How does a small protein hold on to a surface made largely of loops, where charged side chains that are comfortable in water sit beside a few flat rings? A binder has to cover the rings while giving the charges suitable partners. That was the problem posed by this site on a histidine phosphatase family protein from Pedobacter, and the binder was a nanobody. The complexes were all computer models, so every binding outcome was a prediction and none was a measurement.

The target sequence: MKKLLFFLGCFLVLQQAFAQHSTTVYIVRHAEKQTQDKKNQDPSLNELGKQRAEDLKTYLAKEKIGHIFTTPYKRNQETAAPLAKHLDLGIEFYEAHDTAFLAKRVKQELVGKRILVVGHSNTVIKIAEALGAKLSLKELQEEDYDFIIQLKIKGDKVKSQIKHFGKVHHSSSI

The starting nanobody: QVQLVETGGGLVQPGGSLRLSCTASGFTFSSSDNTWYRQAPGKQRELVAVIPKGGDTGNYTDSVRGRFTISRDNTKNMVYLQMNSLKPEDTAVYYCNVMNNTSWGQGTQVTVSS

Backbone model:
């Protein structure tokens, strides 16, 4: 009787602890890319972008990121690479158009974890919305490289903040 | 309608190599990003390699980088995955596809076991 009540009490406490943990998601666009070869549909980062990838590492170094997702393009992987190497983490791929898959993965398998997602100017807002954020922006502009969207997800509640990192590089309209 | 056929899987010892092939009907691989996925038992299907449209080099997840090579032969309309230095954790059903396509072939089983 006492051992059964003890195990049941431990089980209930563990369930409460998991239900109270928040999931944190940081969402950025890939950093600045090379543009000199218009035929190249998979350009690497340019020098500004390489510095921004290092700035992303510095920004997130102490945030205990446990999972990194990028789309399968050089610019996206290279944006996350300094942080991934610093933390000895692998990069997980997702398809740019399949924000529902990413949201399902986060909500079902990564509860209580801290996550970096590297997306594209036309997807980072959609990713945030698929995770439950309500943002006034529909997408980032071509010139918007320094946004970092932070989501804190606890149950059905999502708190969102839009911040900037690294050297200033965004359109004046926001 | 796109139909995808994966071949070349099999049983191989750790450290061994396999070459997977992907054919398609009703589609030309050079007009899209070409992909390889794998699904290990009890896990979700994961994207492991991509060769972008118009590109000649692949992008890989860290778990396979340096060991796997995706390539495209436009003359034969085929996509390949060369897998070297195979490990037990590479055991999975492997699927080829093109980006944004939701139809899947039967896949080809790769089993790495001593």
């Amino acid at each position: 009787m006492k051992k059964l009540l003890f195990f049941l009490g431990c089980f209930l406490v563990l369930q409460q602890a998991f239900a109270q943990h928040s999931t944190t998601v940081y969402i950025v666009r890939h950093a600045e890319k090379q543009t000199q070869d218009k035929k190249n549909q998979d350009p690497s980062l340019n020098e500004l972008g390489k510095q921004r990838a290092e700035d992303l590492k510095t920004y997130l170094a102490k945030e205990k990121i446990g999972h990194i997702f990028t789309t399968p393009y050089k610019r996206n992987q290279e944006t996350a690479a300094p942080l991934a190497k610093h933390l000895d983490l692998g990069i997980e791929f997702y398809e740019a158009h399949d924000t529902a898959f990413l949201a399902k993965r986060v909500k079902q398998e990564l509860v209580g974890k801290r996550i970096l997602v590297v997306g594209h100017s036309n997807t980072v807002i959609k990713i945030a919305e698929a995770l439950g954020a309500k943002l006034s922006l529909k997408e980032l502009q071509e010139e918007d490289y320094d946004f970092i969207i932070q989501l804190k997800i606890k149950g059905d509640k999502v708190k969102s903040q839009i911040k900037h990192f690294g050297k200033v590089h965004h359109s004046s309209s926001i | 309608q796109v139909q995808l056929v994966e071949t070349g899987g099999g049983l191989v010892q750790p450290g061994g190599s396999l070459r997977l092939s992907c054919t398609a009907s009703g589609f030309t691989f050079s007009s899209s990003d070409n992909t390889w996925y794998r699904q290990a038992p009890g896990k979700q299907r994961e994207l492991v390699a991509v060769i972008p449209k118009g590109g000649d080099t692949g992008n890989y997840t860290d778990s396979v980088r340096g060991r796997f090579t995706i390539s495209r032969d436009n003359t034969k309309n085929m996509v390949y995955l060369q897998m070297n230095s195979l490990k037990p954790e590479d055991t999975a059903v492997y699927y080829c596809n093109v980006m944004n396509n939701t139809s899947w072939g039967q896949g080809t089983q790769v089993t790495v076991s001593s």

Numbering ran sequentially along each chain, without an antibody numbering scheme. At the start, the nanobody's CDR1 and CDR2 loops met target D42, P72, Y73 and Q77, while CDR3 met E95 and H97. Its framework joined in, reaching F93 and E109 among others. Each mutant carried one swap, made on the best design so far, the incumbent, and was compared with it.

## Mutant 1: P52→K

Binder P52, in CDR2, rested against target D42. With lysine there, the mutant ranked far worse, and no reliable pose emerged. A positive charge beside an aspartate looked attractive on paper, but a long, charged chain may have fitted poorly where a compact, nonpolar ring had been.

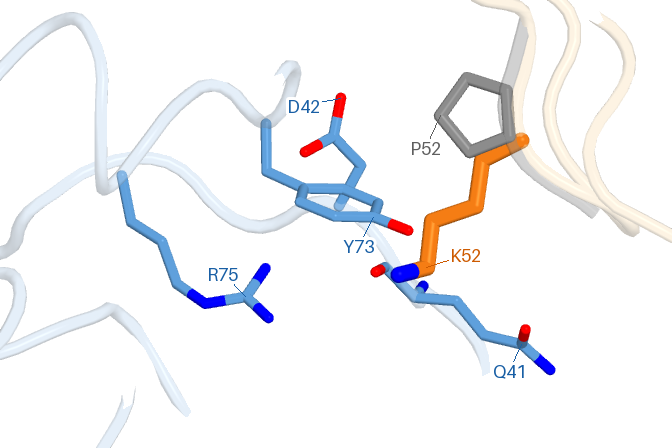
P52→K laid onto the earlier pose near target D42 and Y73, with the old side chain gray, the new one orange and target residues blue. These views use one predicted model apiece and draw its polar contacts as dashes; a bond that most other predictions lack is treated as absent in the text.

## Mutant 2: V50→Y

Nearby in CDR2, binder V50 lay against the ring of target P72. Tyrosine scored far below the incumbent and left the binding position uncertain. It was probably too bulky for the space that valine filled.

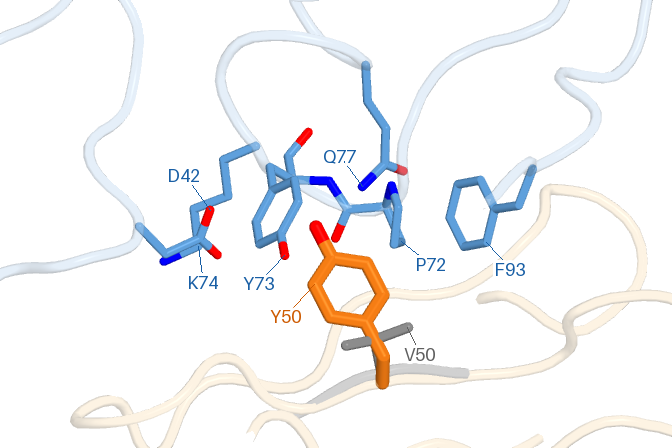
V50→Y superimposed on the earlier pose, with target P72, Y73 and F93 among its neighbors.

## Mutant 3: D33→Q

In CDR1, binder D33 touched target Y73 and hydrogen-bonded to it. The glutamine mutant was predicted to bind far worse, with no trustworthy pose. Glutamine can also make hydrogen bonds, so the extra length or missing charge may have been the trouble.

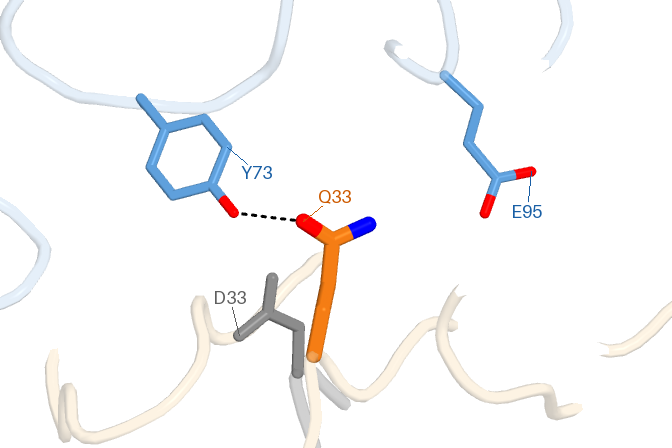
D33→Q with target Y73 and E95.

## Mutant 4: D33→M

The same aspartate, the partner of target Y73, next became methionine. This ranked worse, again without a dependable pose. Both replacements were longer and neutral, hinting that something short or acidic suited this position.

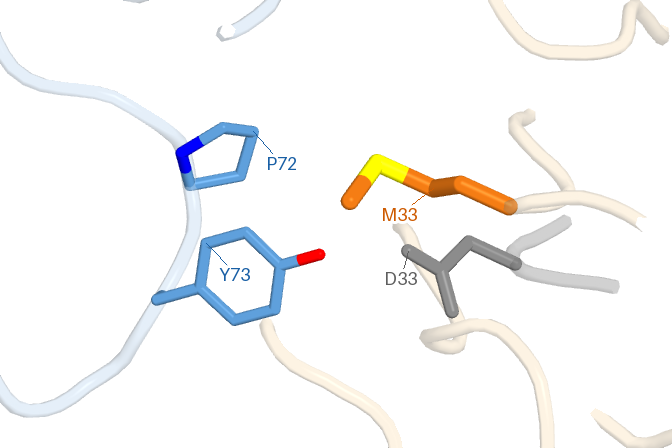
D33→M beside target P72 and Y73.

## Mutant 5: N59→F

Binder N59 was a busy CDR2 residue. It hydrogen-bonded to target D42, Q77 and the backbone of P72, and it leaned on P72 as well. Phenylalanine scored below the incumbent, and the model could not place the nanobody with confidence. A hydrocarbon ring presumably left those polar partners unsatisfied.

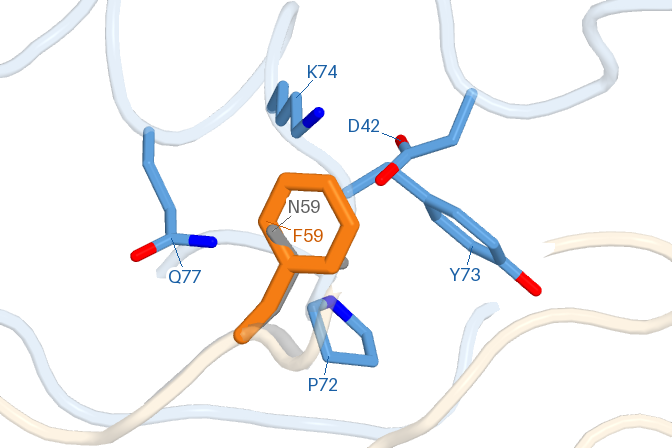
N59→F laid onto the earlier pose near target D42, P72 and Q77.

## Mutant 6: N59→T

Threonine offered a hydroxyl in place of the amide that linked target D42, P72 and Q77. The mutant ranked far worse and gave no convincing pose. A short, branched side chain probably could not span the same partners.

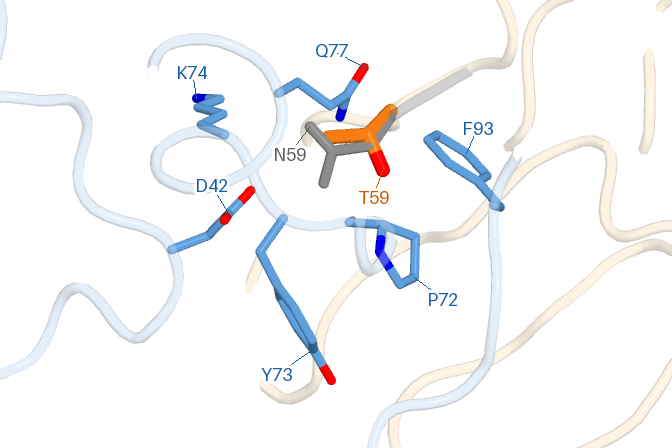
N59→T on the earlier pose, with target D42, P72, K74 and Q77 nearby.

## Mutant 7: N59→S

Serine brought an unbranched hydroxyl to the same three target partners. It was predicted to bind worse, and its placement was also uncertain. Together, the three swaps suggested that polarity alone was insufficient. Asparagine's reach, with separate donor and acceptor groups, seemed to matter.

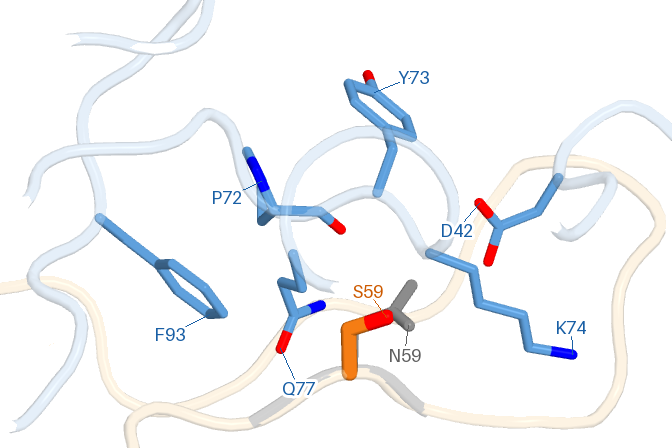
S59 of the N59→S mutant overlaid on the earlier pose, among target D42, P72 and Q77.

## Mutant 8: V50→T

Binder V50, against target P72, was exchanged for a residue of almost identical shape. Threonine scored far below the incumbent, with no reliable pose. Since it essentially trades a methyl for a hydroxyl, the likely cost was polarity against the proline ring. Taken with tyrosine, this pointed to a small, nonpolar side chain.

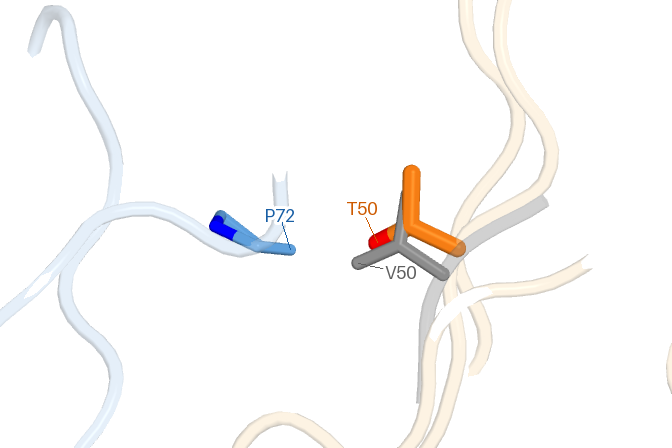
V50→T next to target P72.

## Mutant 9: P52→F

Binder P52 still touched only target D42 when phenylalanine took its place. The mutant ranked better and became the incumbent. The new ring lay against D42, P72 and Y73 together, and framework Q44 gained packing against target E109.

Two hydrogen bonds disappeared, from binder D33 to Y73 and from N59 to the P72 backbone. The broader nonpolar contact apparently outweighed them. That also meant the Y73 bond alone was a doubtful explanation for the earlier results at position 33.

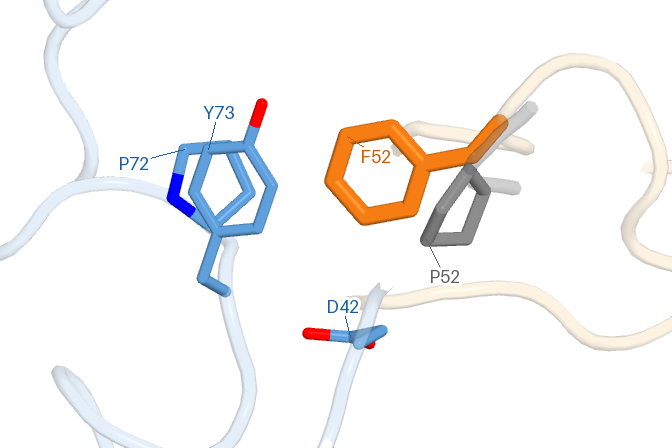
P52→F with target D42, P72 and Y73.

## Mutant 10: F52→Y

Binder F52, now spanning target D42, P72 and Y73, received a hydroxyl at its tip. Predicted binding was far worse, and no dependable pose remained. The extra oxygen may have crowded the site or been buried without a partner.

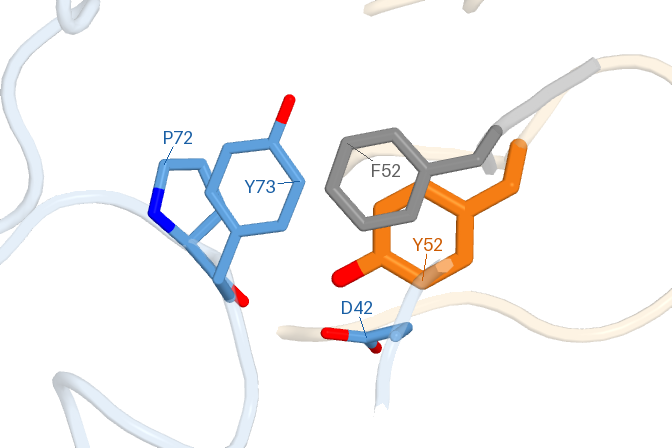
F52→Y laid onto the earlier pose beside target D42, P72 and Y73.

## Mutant 11: T102→K

Over in CDR3, binder T102 had no consistent contact with the target. Lysine scored above the incumbent and was carried forward alongside F52. It formed a salt bridge with target D98, although binder N100 lost its hydrogen bond to H97. The long, positive side chain had likely recruited an acid that threonine could not reach.

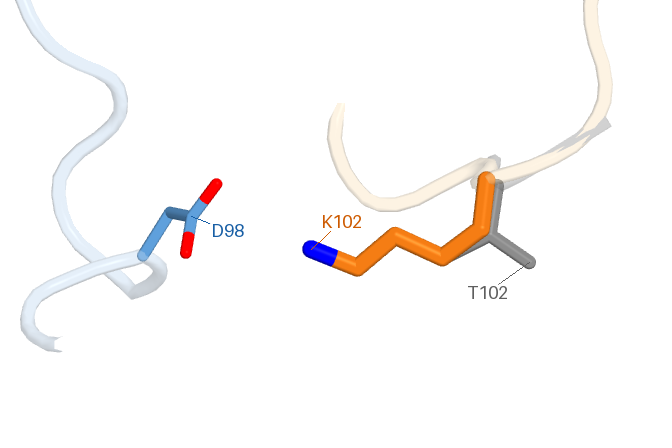
T102→K and target D98.

## Mutant 12: T57→W

Binder T57, in CDR2, only grazed target K74. The tryptophan mutant ranked far worse. Its large ring still hardly met K74, and binder N59 lost its hydrogen bond to Q77. The added bulk may have disturbed the loop, but the contacts did not clearly explain so large a drop.

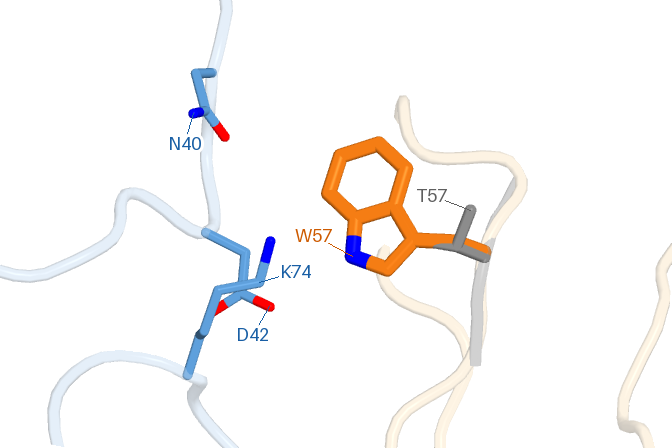
T57→W near target N40, D42 and K74.

## Mutant 13: F52→M

Methionine replaced the binder ring that covered target D42, P72 and Y73, and it scored below the incumbent. It kept D42 and Y73 but missed P72, as binder M99 now did too. The hydrogen bonds from D33 to Y73 and from N59 to the P72 backbone returned, yet the design still lost ground. Covering the proline seemed to be worth more.

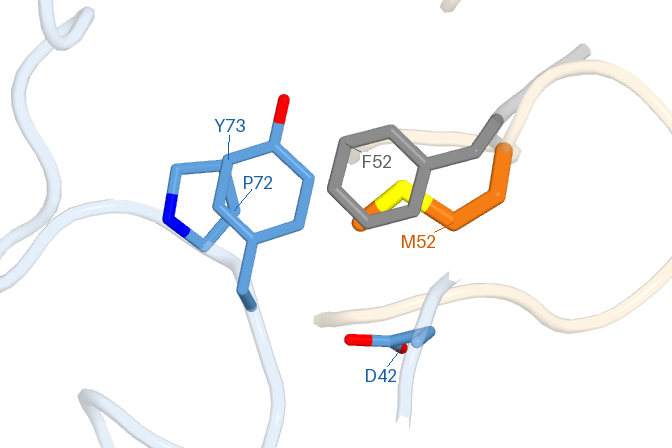
F52→M among target D42, P72 and Y73.

## Mutant 14: K102→H

Binder K102, paired with target D98, became histidine. The two designs ranked about level, so lysine stayed. Histidine only brushed D98, which cast doubt on the salt bridge as the whole reason for lysine's gain. Replacing threonine may itself have helped, in a way the contacts did not reveal.

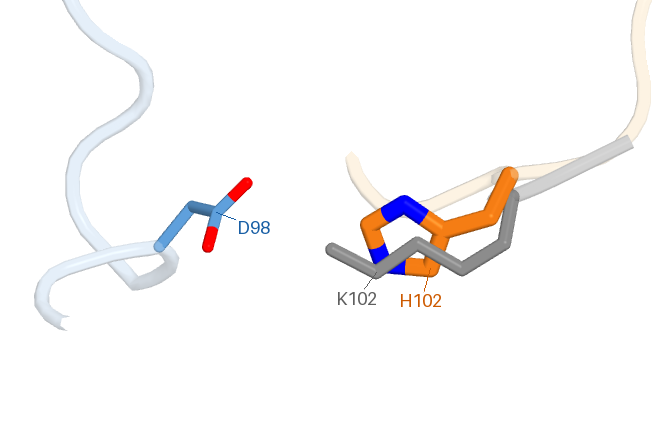
K102→H beside target D98.

## Mutant 15: F52→L

Leucine put a branched hydrocarbon where binder F52 met target D42, P72 and Y73. It was predicted to bind worse. Like methionine, it reached D42 and Y73 but missed P72, while binder N59 regained its bond to the P72 backbone. Being nonpolar was apparently not enough without the breadth of the ring.

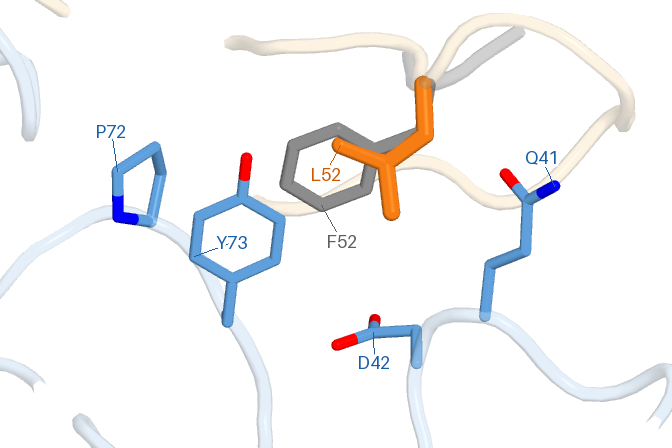
F52→L with target Q41, D42, P72 and Y73.

## Mutant 16: F52→A

Alanine cut binder F52, with its three target neighbors, down to a methyl group. The mutant scored far below the incumbent. Only the D42 contact survived at this position, and binder M99 came away from P72. Binder D33 recovered its bond to Y73 and L47 touched P72, without making up the difference. Among these nonpolar side chains, less coverage of the target's rings seemed to mean a poorer result.

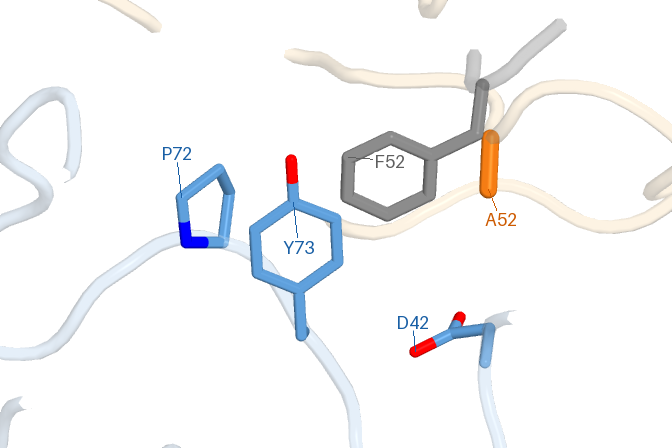
F52→A facing target D42, P72 and Y73.

## Mutant 17: G55→A

Binder G55 sat in CDR2 with no lasting target contact. Alanine ranked better and joined F52 and K102 in the incumbent. It made no steady contact either, and binder N59 lost its hydrogen bond to Q77, so the contacts did not account for the gain. Alanine restricts the backbone more than glycine and may have steadied the loop. Losing that same Q77 bond was therefore unlikely to have been tryptophan's whole problem at position 57.

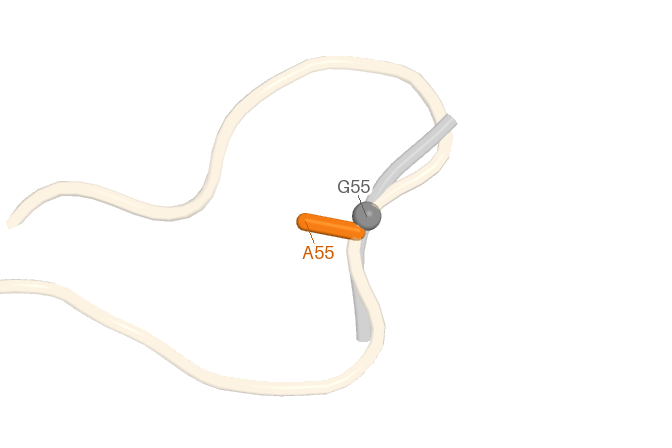
G55→A, with no target residue close enough to be drawn.

## Mutant 18: N100→E

Binder N100, in CDR3, hydrogen-bonded to target E95 through its own backbone. Glutamate scored about the same as the incumbent and was not kept. The backbone bond persisted, and the new side chain lay against H97. A bond made by the main chain can survive a change of side chain, which probably explained the tolerance.

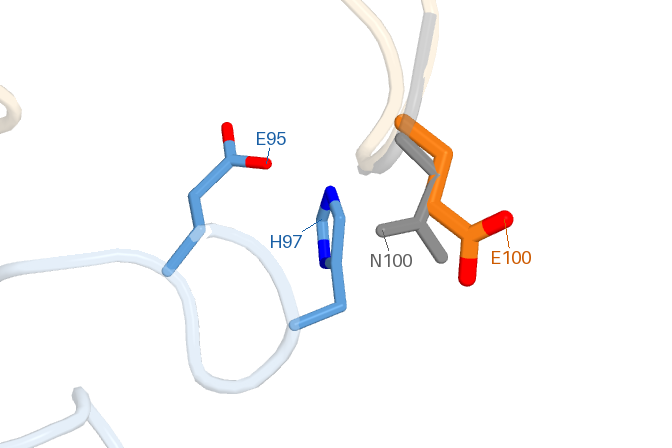
N100→E near target E95 and H97.

## What this target wanted

The best design overall carried P52→F + G55→A + T102→K. It ranked far better than the starting nanobody, although its predicted interface was only moderately confident.

Its sequence: QVQLVETGGGLVQPGGSLRLSCTASGFTFSSSDNTWYRQAPGKQRELVAVIFKGADTGNYTDSVRGRFTISRDNTKNMVYLQMNSLKPEDTAVYYCNVMNNKSWGQGTQVTVSS

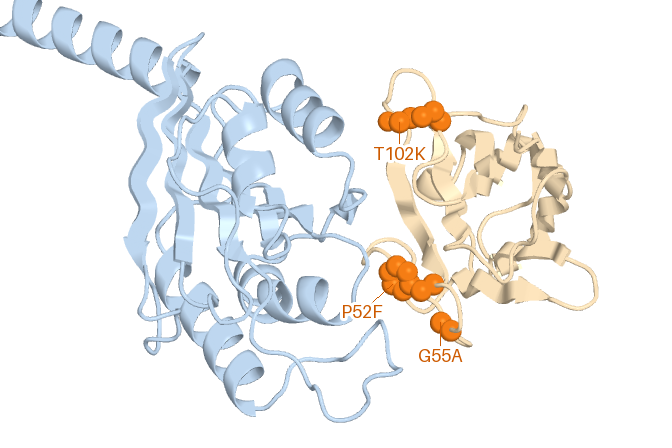
The whole final complex, with the target pale blue, the binder pale orange and the side chains that differ from the start as orange spheres.

Above all, the predictions favored a close fit around target D42, P72 and Y73. That meant phenylalanine at binder position 52 to cover all three, a small nonpolar valine at 50 against P72, and asparagine at 59 to touch P72 and bond to D42. Aspartate was preferred at 33 over both alternatives tried, although it was absent from the final contacts. Alanine was favored over glycine at 55, perhaps through loop shape.

In CDR3, binder M99 lay against target P72 and E95, and the backbone of position 100 held E95 with either asparagine or glutamate in place. At 102, beside target D98, the models favored lysine and rated histidine about equally. The framework completed the modelled interface: binder Y37, Q44 and R65 hydrogen-bonded to target E95, E109 and Q77 respectively, while L47 and T61 covered F93. Those framework positions and M99 were never varied, so their preferences remained open.

The predictions argued against bulk or polarity at 50, a charge, a hydroxyl or a smaller side chain at 52, tryptophan at 57, and a ring or a short hydroxyl side chain at 59. Around the target's proline and tyrosine, they favored a well-fitted nonpolar ring even at the price of hydrogen bonds.